Mutating a nanobody against ferrous iron transport protein A

The target was bacterial ferrous iron transport protein A: MGGPKTIALSSLSAGQRGVVRELQGGHRFISRLAVLGFTPGAEVLMVRNPGRGPLIVQVRDTRIALGQGEARRIFVSPSADGNRE

The starting nanobody, numbered sequentially along its chain, was: QVQLQESGGGLVQAGGSLRLSCAASGTISRINTMGWYRQAPGKERELVASILRGGFRIYADSVKGRFTISRDNAKNTVYLQMNSLKPEDTAVYYCAVSLSRRFVPFGGFDYWGQGTQVTVSS

A model of the two together, with the target as the first chain:
């Protein structure tokens, strides 16, 4: 839906931030994401996204490598980059 | 005690739609998580979708893009809009709620409905 403005985490470019709003997957995948810090309202920074192969995000104090398929199952509300609210 | 009442199940042809509803009642002040599970014959019960009070959502891969969960906090009611139904969606669908204030992706559901049958014929 356009109103909530959620997009897949894999759609963020390096330097962009988002707030976690939705997860998709089975029990093991979602539980692993929760342990890694992908929880309601967590902010994620895209550190590196080459478009294919693993991408790197920062959640809290930790950089985490994800596959593109994994990142497509994490949905975020994009935050304004550092120059907007 | 929390009581859960599901409605909206039934028989539908493949490609059709159903909307499940589940109203929670009883002596509670707040429900943090509401969700839907399903169990097909011979299979384990599996999470279909869940939604937290703030709108955080979880969907199983098998229903992404076809099912939408929503809730009405004022009515303590959760909905599951099921579109593009497939025979594989045939199962008993259970409403569940958690009063826990912590995010626990699985487990921790405190109350369960009796279930409503959804049958999708080809």
């Amino acid at each position: 839906m356009g109103g909530p403005k959620t997009i897949a985490l894999s759609s963020l470019s390096a330097g962009q931030r988002g707030v976690v709003r939705e997860l998709q997957g089975g029990h093991r995948f979602i539980s692993r994401l929760a342990v890694l810090g992908f929880t309601p309202g967590a902010e994620v920074l895209m550190v590196r996204n080459p478009g294919r192969g693993p991408l790197i995000v920062q959640v809290r104090d930790t950089r985490i490598a994800l596959g593109q398929g994994e990142a497509r199952r994490i949905f975020v509300s994009p935050s304004a980059d550092g120059n907007r609210e | 005690q929390v009581q859960l009442q599901e409605s909206g199940g039934g028989l539908v042809q493949a490609g059709g739609s159903l909307r499940l509803s589940c109203a929670a009642s009883g002596t509670i002040s707040r429900i943090n998580t509401m969700g839907w599970y399903r169990q097909a014959p011979g299979k384990e019960r599996e999470l279909v979708a869940s939604i937290l009070r703030g709108g955080f959502r979880i969907y199983a891969d098998s229903v992404k893009g076809r099912f939408t969960i929503s809730r009405d906090n004022a009515k303590n009611t959760v909905y599951l809009q099921m579109n593009s139904l497939k025979p594989e969606d045939t199962a008993v669908y259970y409403c569940a709620v958690s009063l826990s204030r912590r995010f626990v992706p699985f487990g921790g559901f405190d109350y369960w409905g009796q279930g409503t049958q959804v049958t999708v014929s080809s």

All structures and binding effects described here came from computation rather than experiment.

Trial 1 was R57K/F106V, and its predicted effect was strongly negative. In the starting design, which served as the baseline, R57 in CDR2 made backbone hydrogen bonds with target R21 and L23, while F106 in CDR3 lay against target G26, H27 and I30. The variant could not be placed reliably. Lysine keeps the charge and backbone, so the likelier problem was valine covering less surface than phenylalanine.

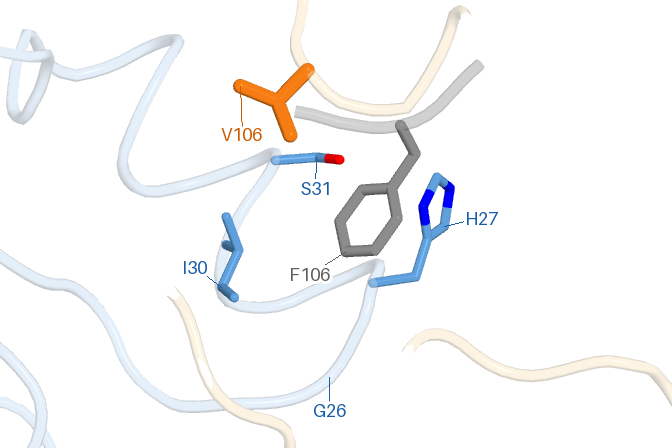
F106V overlaid on the baseline pose near target G26, H27 and I30, with the old side chain gray, the new one orange and target residues blue. Each close-up shows one of several predicted models, with close polar atoms joined by dashes; some don't hold up in repeat predictions, and the text doesn't count them.

Trial 2, P105Y/F106D, was expected to reduce affinity sharply. Both original CDR3 residues touched I30 on the target's helix, and the variant had no dependable binding geometry. Aspartate is costly to bury against a hydrophobic side chain, and replacing proline may have loosened the loop.

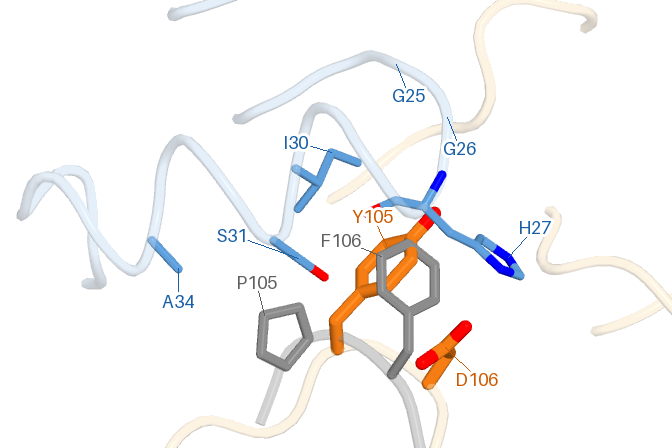
P105Y/F106D near target H27, I30 and A34.

For L52W/R57K in trial 3, the predicted effect was positive, and both mutations entered the baseline. In CDR2, W52 sat on target P40 as leucine had, and K57 kept the backbone bonds and the packing against target E22. A broad aromatic ring often suits proline, which could account for the gain, though neither mutation was tested alone.

Elsewhere, binder Y59 gained contact with target Q24 and P105 with A34, while F106 lost G26. Framework K64 lost its salt bridge to target E22 and approached the like-charged R73, so the contacts did not fully explain the improvement. That K57 was tolerated here pointed to F106V as the trouble in trial 1.

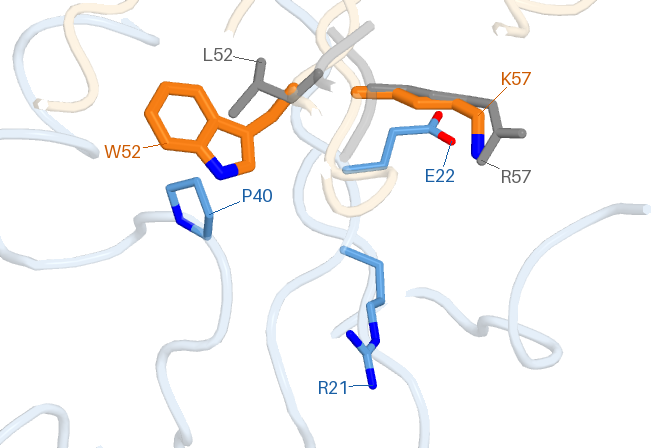
L52W/R57K with target R21, E22 and P40.

Trial 4 made R30S/F106G, with a strongly negative predicted effect. Binder R30 in CDR1 had no stable contact with the target, whereas F106 rested on H27 and I30. No reliable complex emerged, and removing that entire aromatic side chain seemed the more probable cause.

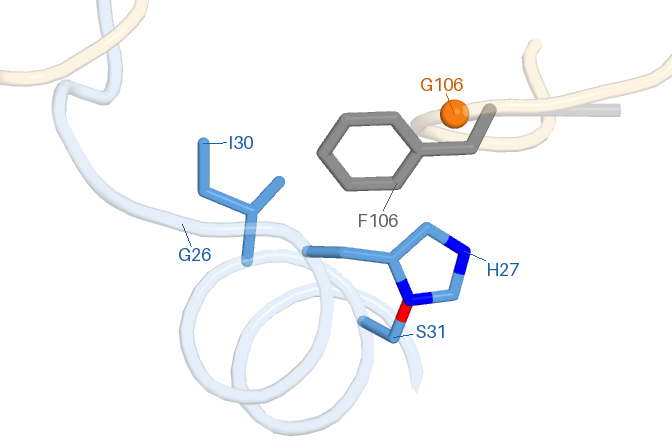
F106G overlaid on the baseline pose near target H27 and I30.

I58M/Y59H, in trial 5, was expected to reduce affinity greatly. In CDR2, I58 had touched target I30, and Y59 had packed against E22 and Q24 while its backbone bonded to L23 and G25. The variant's placement was uncertain. Methionine is more flexible than isoleucine and histidine is smaller and more polar than tyrosine, so either could have unsettled this segment.

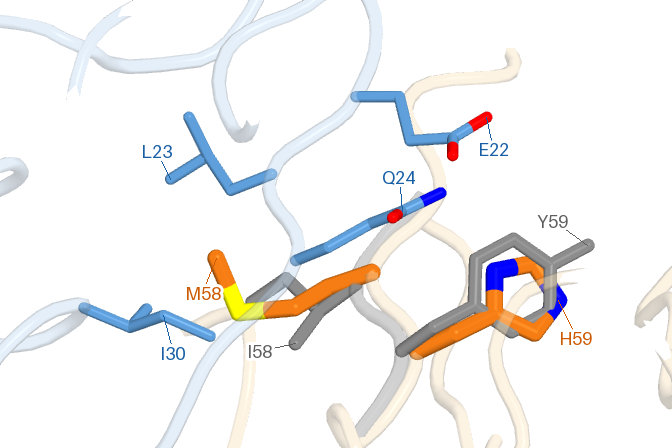
I58M/Y59H overlaid on the baseline pose near target E22, Q24 and I30.

The predicted effect of Y59F/F103I in trial 6 was also very negative, and no trustworthy pose resulted. The first mutation removed only a hydroxyl beside target E22 and Q24. The second put a shorter, branched side chain where a CDR3 ring had covered target T39 and P40, arguably the greater disruption.

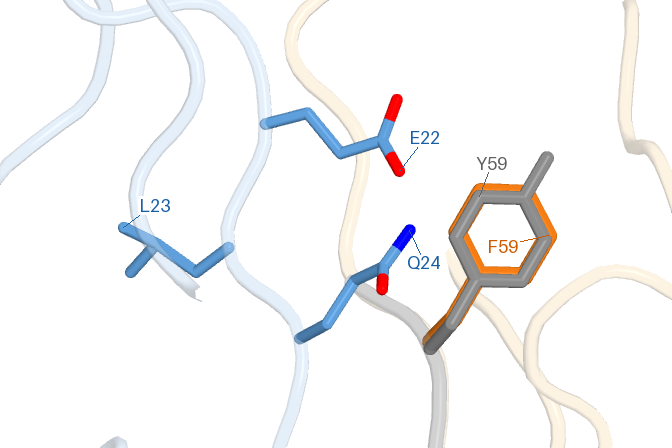
Y59F beside target E22, L23 and Q24.

Trial 7 paired W52L/F106G, and a large drop in affinity was predicted. It shrank the residue on target P40 and removed the ring on H27 and I30, leaving the binding mode unresolved. Leucine at 52 had been compatible with the starting complex, which cast more suspicion on glycine.

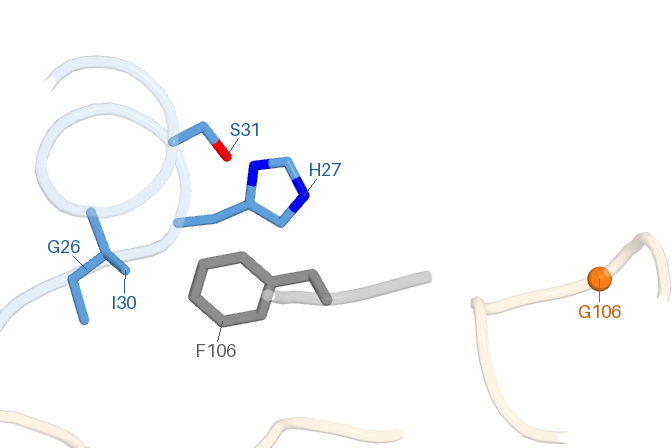
F106G overlaid on the baseline pose beside target G26, H27 and I30.

With P105V/F106G in trial 8, the predicted effect was heavily negative. These binder residues had met the target helix at A34, H27 and I30, and the variant found no convincing fit. Losing both proline's constraint and phenylalanine's bulk may have left CDR3 too mobile.

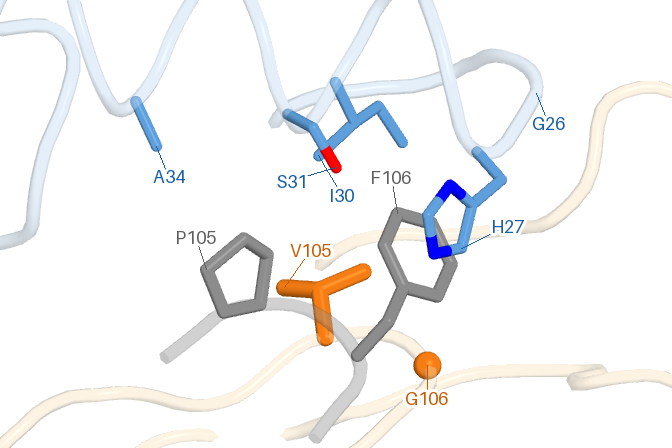
P105V/F106G overlaid on the baseline pose near target H27, I30 and A34.

Trial 9, F56K/Y59Q, was expected to reduce affinity severely. F56 in CDR2 had nestled among target V20, R21, L23, T39 and P40, a largely nonpolar site where lysine would plausibly bury a charge near an arginine. Glutamine also removed the ring beside target E22. The variant could not be positioned with confidence.

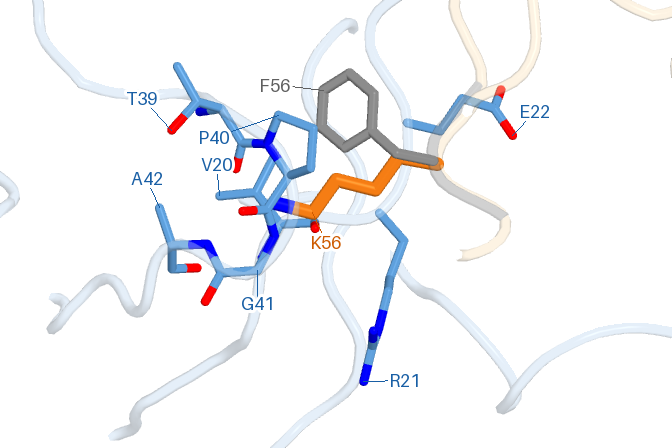
F56K overlaid on the baseline pose among target V20, R21, T39 and P40.

W52Q/F106G in trial 10 had a markedly negative predicted effect. It replaced the aromatic on target P40 with a polar side chain and again stripped the cover from H27 and I30. No clear pose formed. Since every F106G variant had fared badly, this revealed little about glutamine at 52.

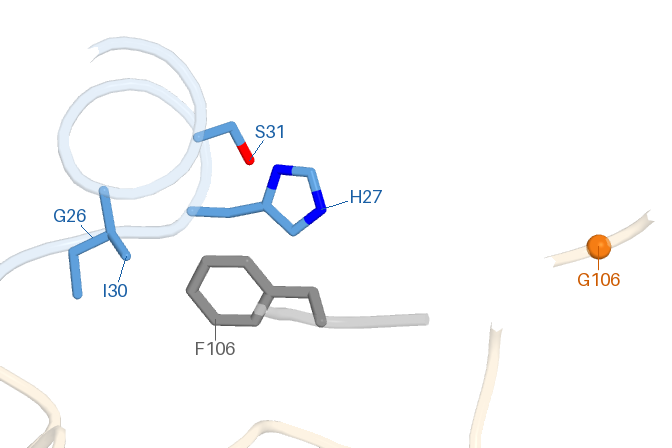
F106G overlaid on the baseline pose by target H27, I30 and S31.

In trial 11, I58G/Y59I was expected to reduce affinity by a wide margin, and the complex was poorly defined. Glycine offered no side chain to target I30, and isoleucine lacked the flat ring that had lain along E22 and Q24. The added flexibility may also have weakened the neighboring backbone bonds.

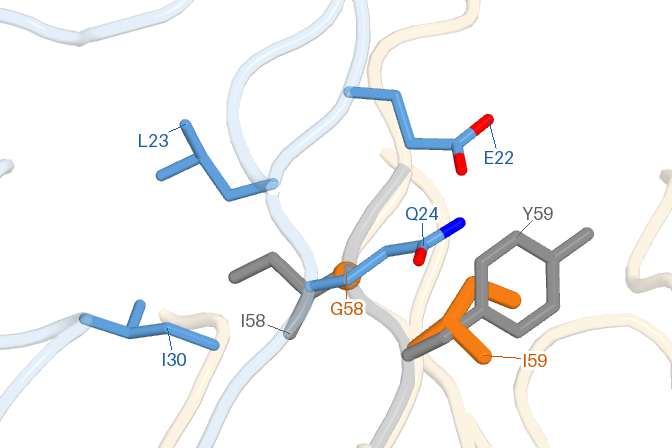
I58G/Y59I overlaid on the baseline pose near target E22, Q24 and I30.

Trial 12 introduced P105R/F106H, whose predicted effect was strongly negative. Arginine put a long, charged side chain where proline had met target A34. Histidine kept a ring for H27 and I30, but a more polar one. The added polarity may have suited this patch poorly, though the model gave no firm pose to check.

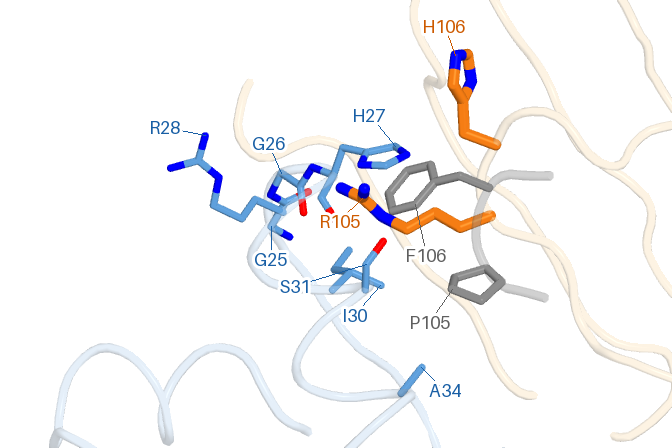
P105R/F106H overlaid on the baseline pose near target H27, I30 and A34.

Y59F/V104L in trial 13 was expected to enhance affinity, and it became the new baseline. F59 kept the packing on target E22 and the backbone bonds to L23 and G25, but lost Q24. Binder position 104, in CDR3, had no consistent target contact as either valine or leucine. The contacts therefore did not explain the gain, and neither mutation could be credited alone. The tyrosine hydroxyl appeared dispensable, however, making F103I the main suspect in trial 6.

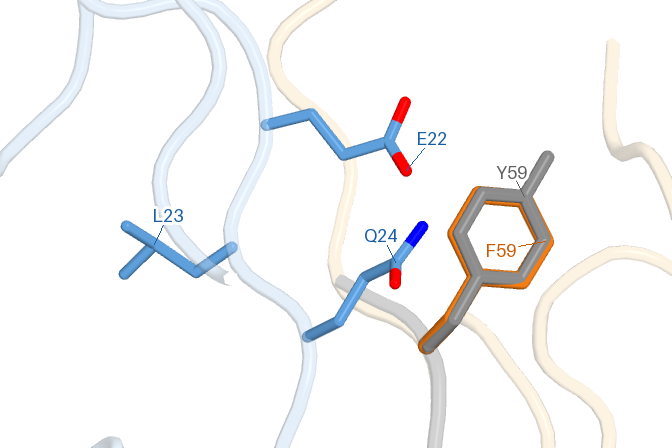
Y59F with target E22, L23 and Q24.

For trial 14, F59L/F106L, the predicted effect was sharply negative. L59 preserved the backbone bonds and the contact with target E22, while L106 kept H27 but traded I30 for S31. Apparently hydrophobicity alone was not enough at one or both positions. The lost I30 contact offered one explanation, and thinner packing along E22 another.

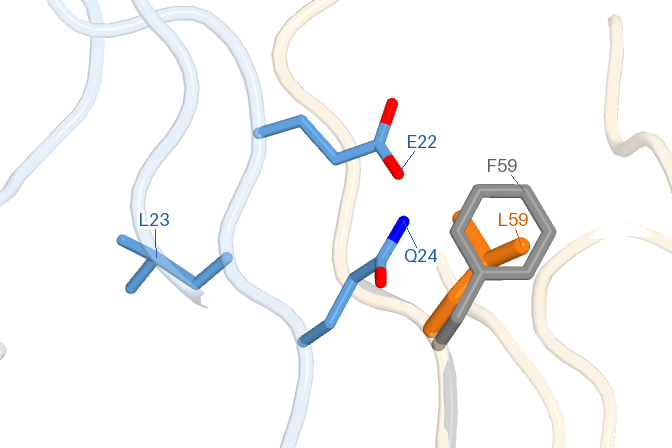
F59L beside target E22, L23 and Q24.

Trial 15, P105W/F106L, was expected to reduce affinity substantially, and its pose was unreliable. Tryptophan may have been too bulky for proline's place against target A34, while leucine again removed the ring from H27 and I30. Extra size at 105 did not rescue the smaller residue at 106.

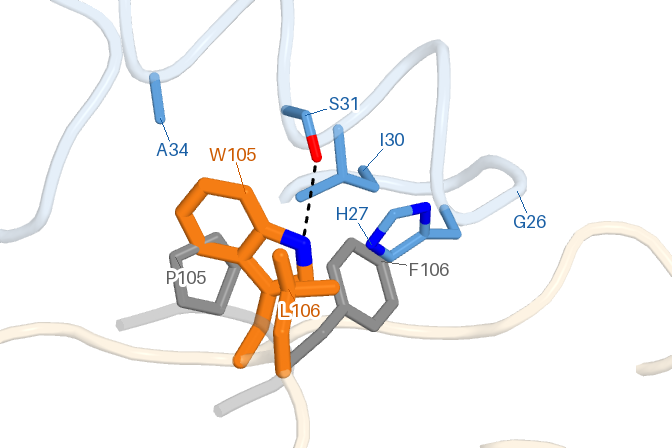
P105W/F106L near target H27, I30 and A34.

G55P/F56I in trial 16 brought a large negative predicted effect. Binder G55 had only grazed target R21, but proline could have distorted the CDR2 turn that positioned F56. Isoleucine, though nonpolar, might not span the site between target V20, L23 and P40. With no settled pose, these explanations could not be separated.

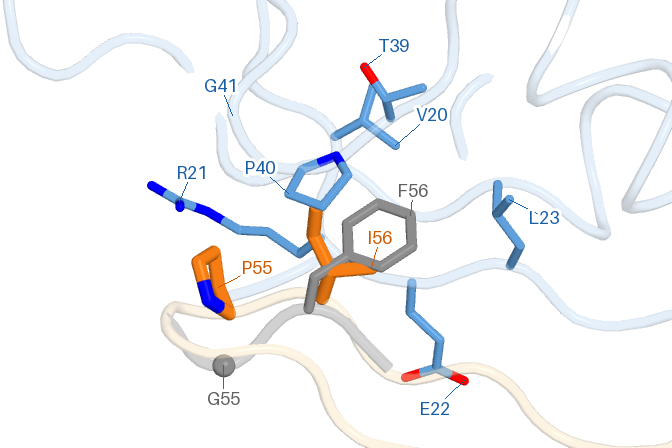
G55P/F56I overlaid on the baseline pose near target V20, R21, L23 and P40.

I58L/P105K, in trial 17, was expected to reduce affinity considerably. Leucine altered the branching of the side chain touching target I30, and lysine replaced the compact proline on A34 with a flexible, charged residue. The complex could not be modelled confidently. Lysine was the more drastic change, but leucine was not cleared.

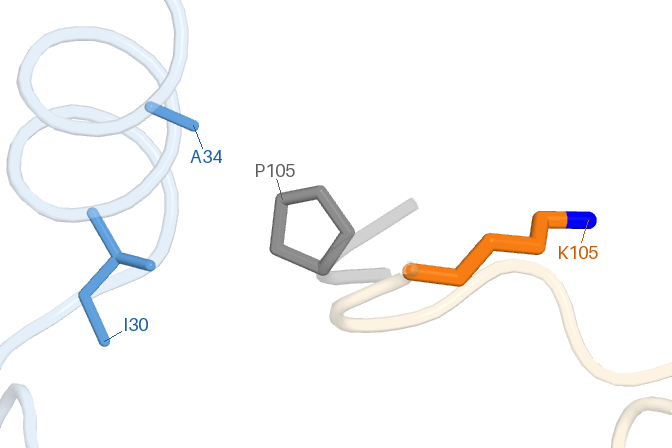
P105K overlaid on the baseline pose near target I30 and A34.

The best design overall came from trial 13 and carried L52W/R57K/Y59F/V104L. It was expected to enhance affinity greatly over the start, with moderate confidence in its interface. Its sequence was: QVQLQESGGGLVQAGGSLRLSCAASGTISRINTMGWYRQAPGKERELVASIWRGGFKIFADSVKGRFTISRDNAKNTVYLQMNSLKPEDTAVYYCAVSLSRRFLPFGGFDYWGQGTQVTVSS

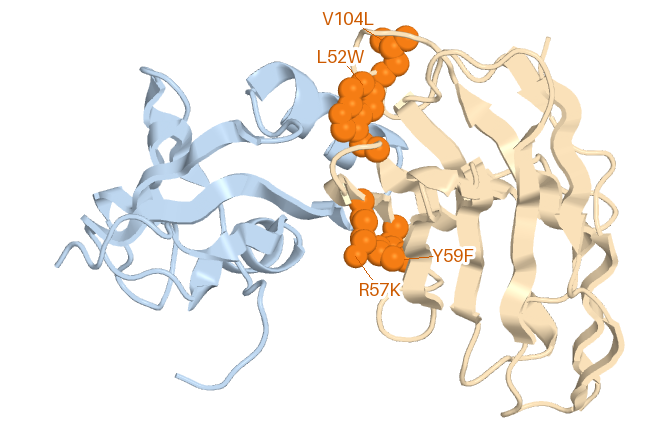
The final complex, with the target pale blue, the binder pale orange and the side chains that differ from the start as orange spheres.

Taken together, the predictions favored a binder whose CDR2 backbone, at 57 and 59, paired with target R21, L23 and G25, supported by hydrophobic packing. They favored phenylalanine at 56 in the site around target V20, L23 and P40, tryptophan at 52 and phenylalanine at 103 over P40, and isoleucine at 58 against I30. Beside target E22, lysine or arginine fitted at 57 and phenylalanine or tyrosine at 59. On the target helix, the preference was for compact proline at 105 against A34 and phenylalanine at 106 across H27 and I30. Framework D61 supplied a salt bridge to target R73.

The predictions argued against shrinking these aromatics, putting charged or polar groups on the nonpolar patches, or disturbing G55 and P105. Every variant that replaced F106 fared much worse, making it the clearest residue to keep, although all mutations came in pairs and each single-position preference remained an inference.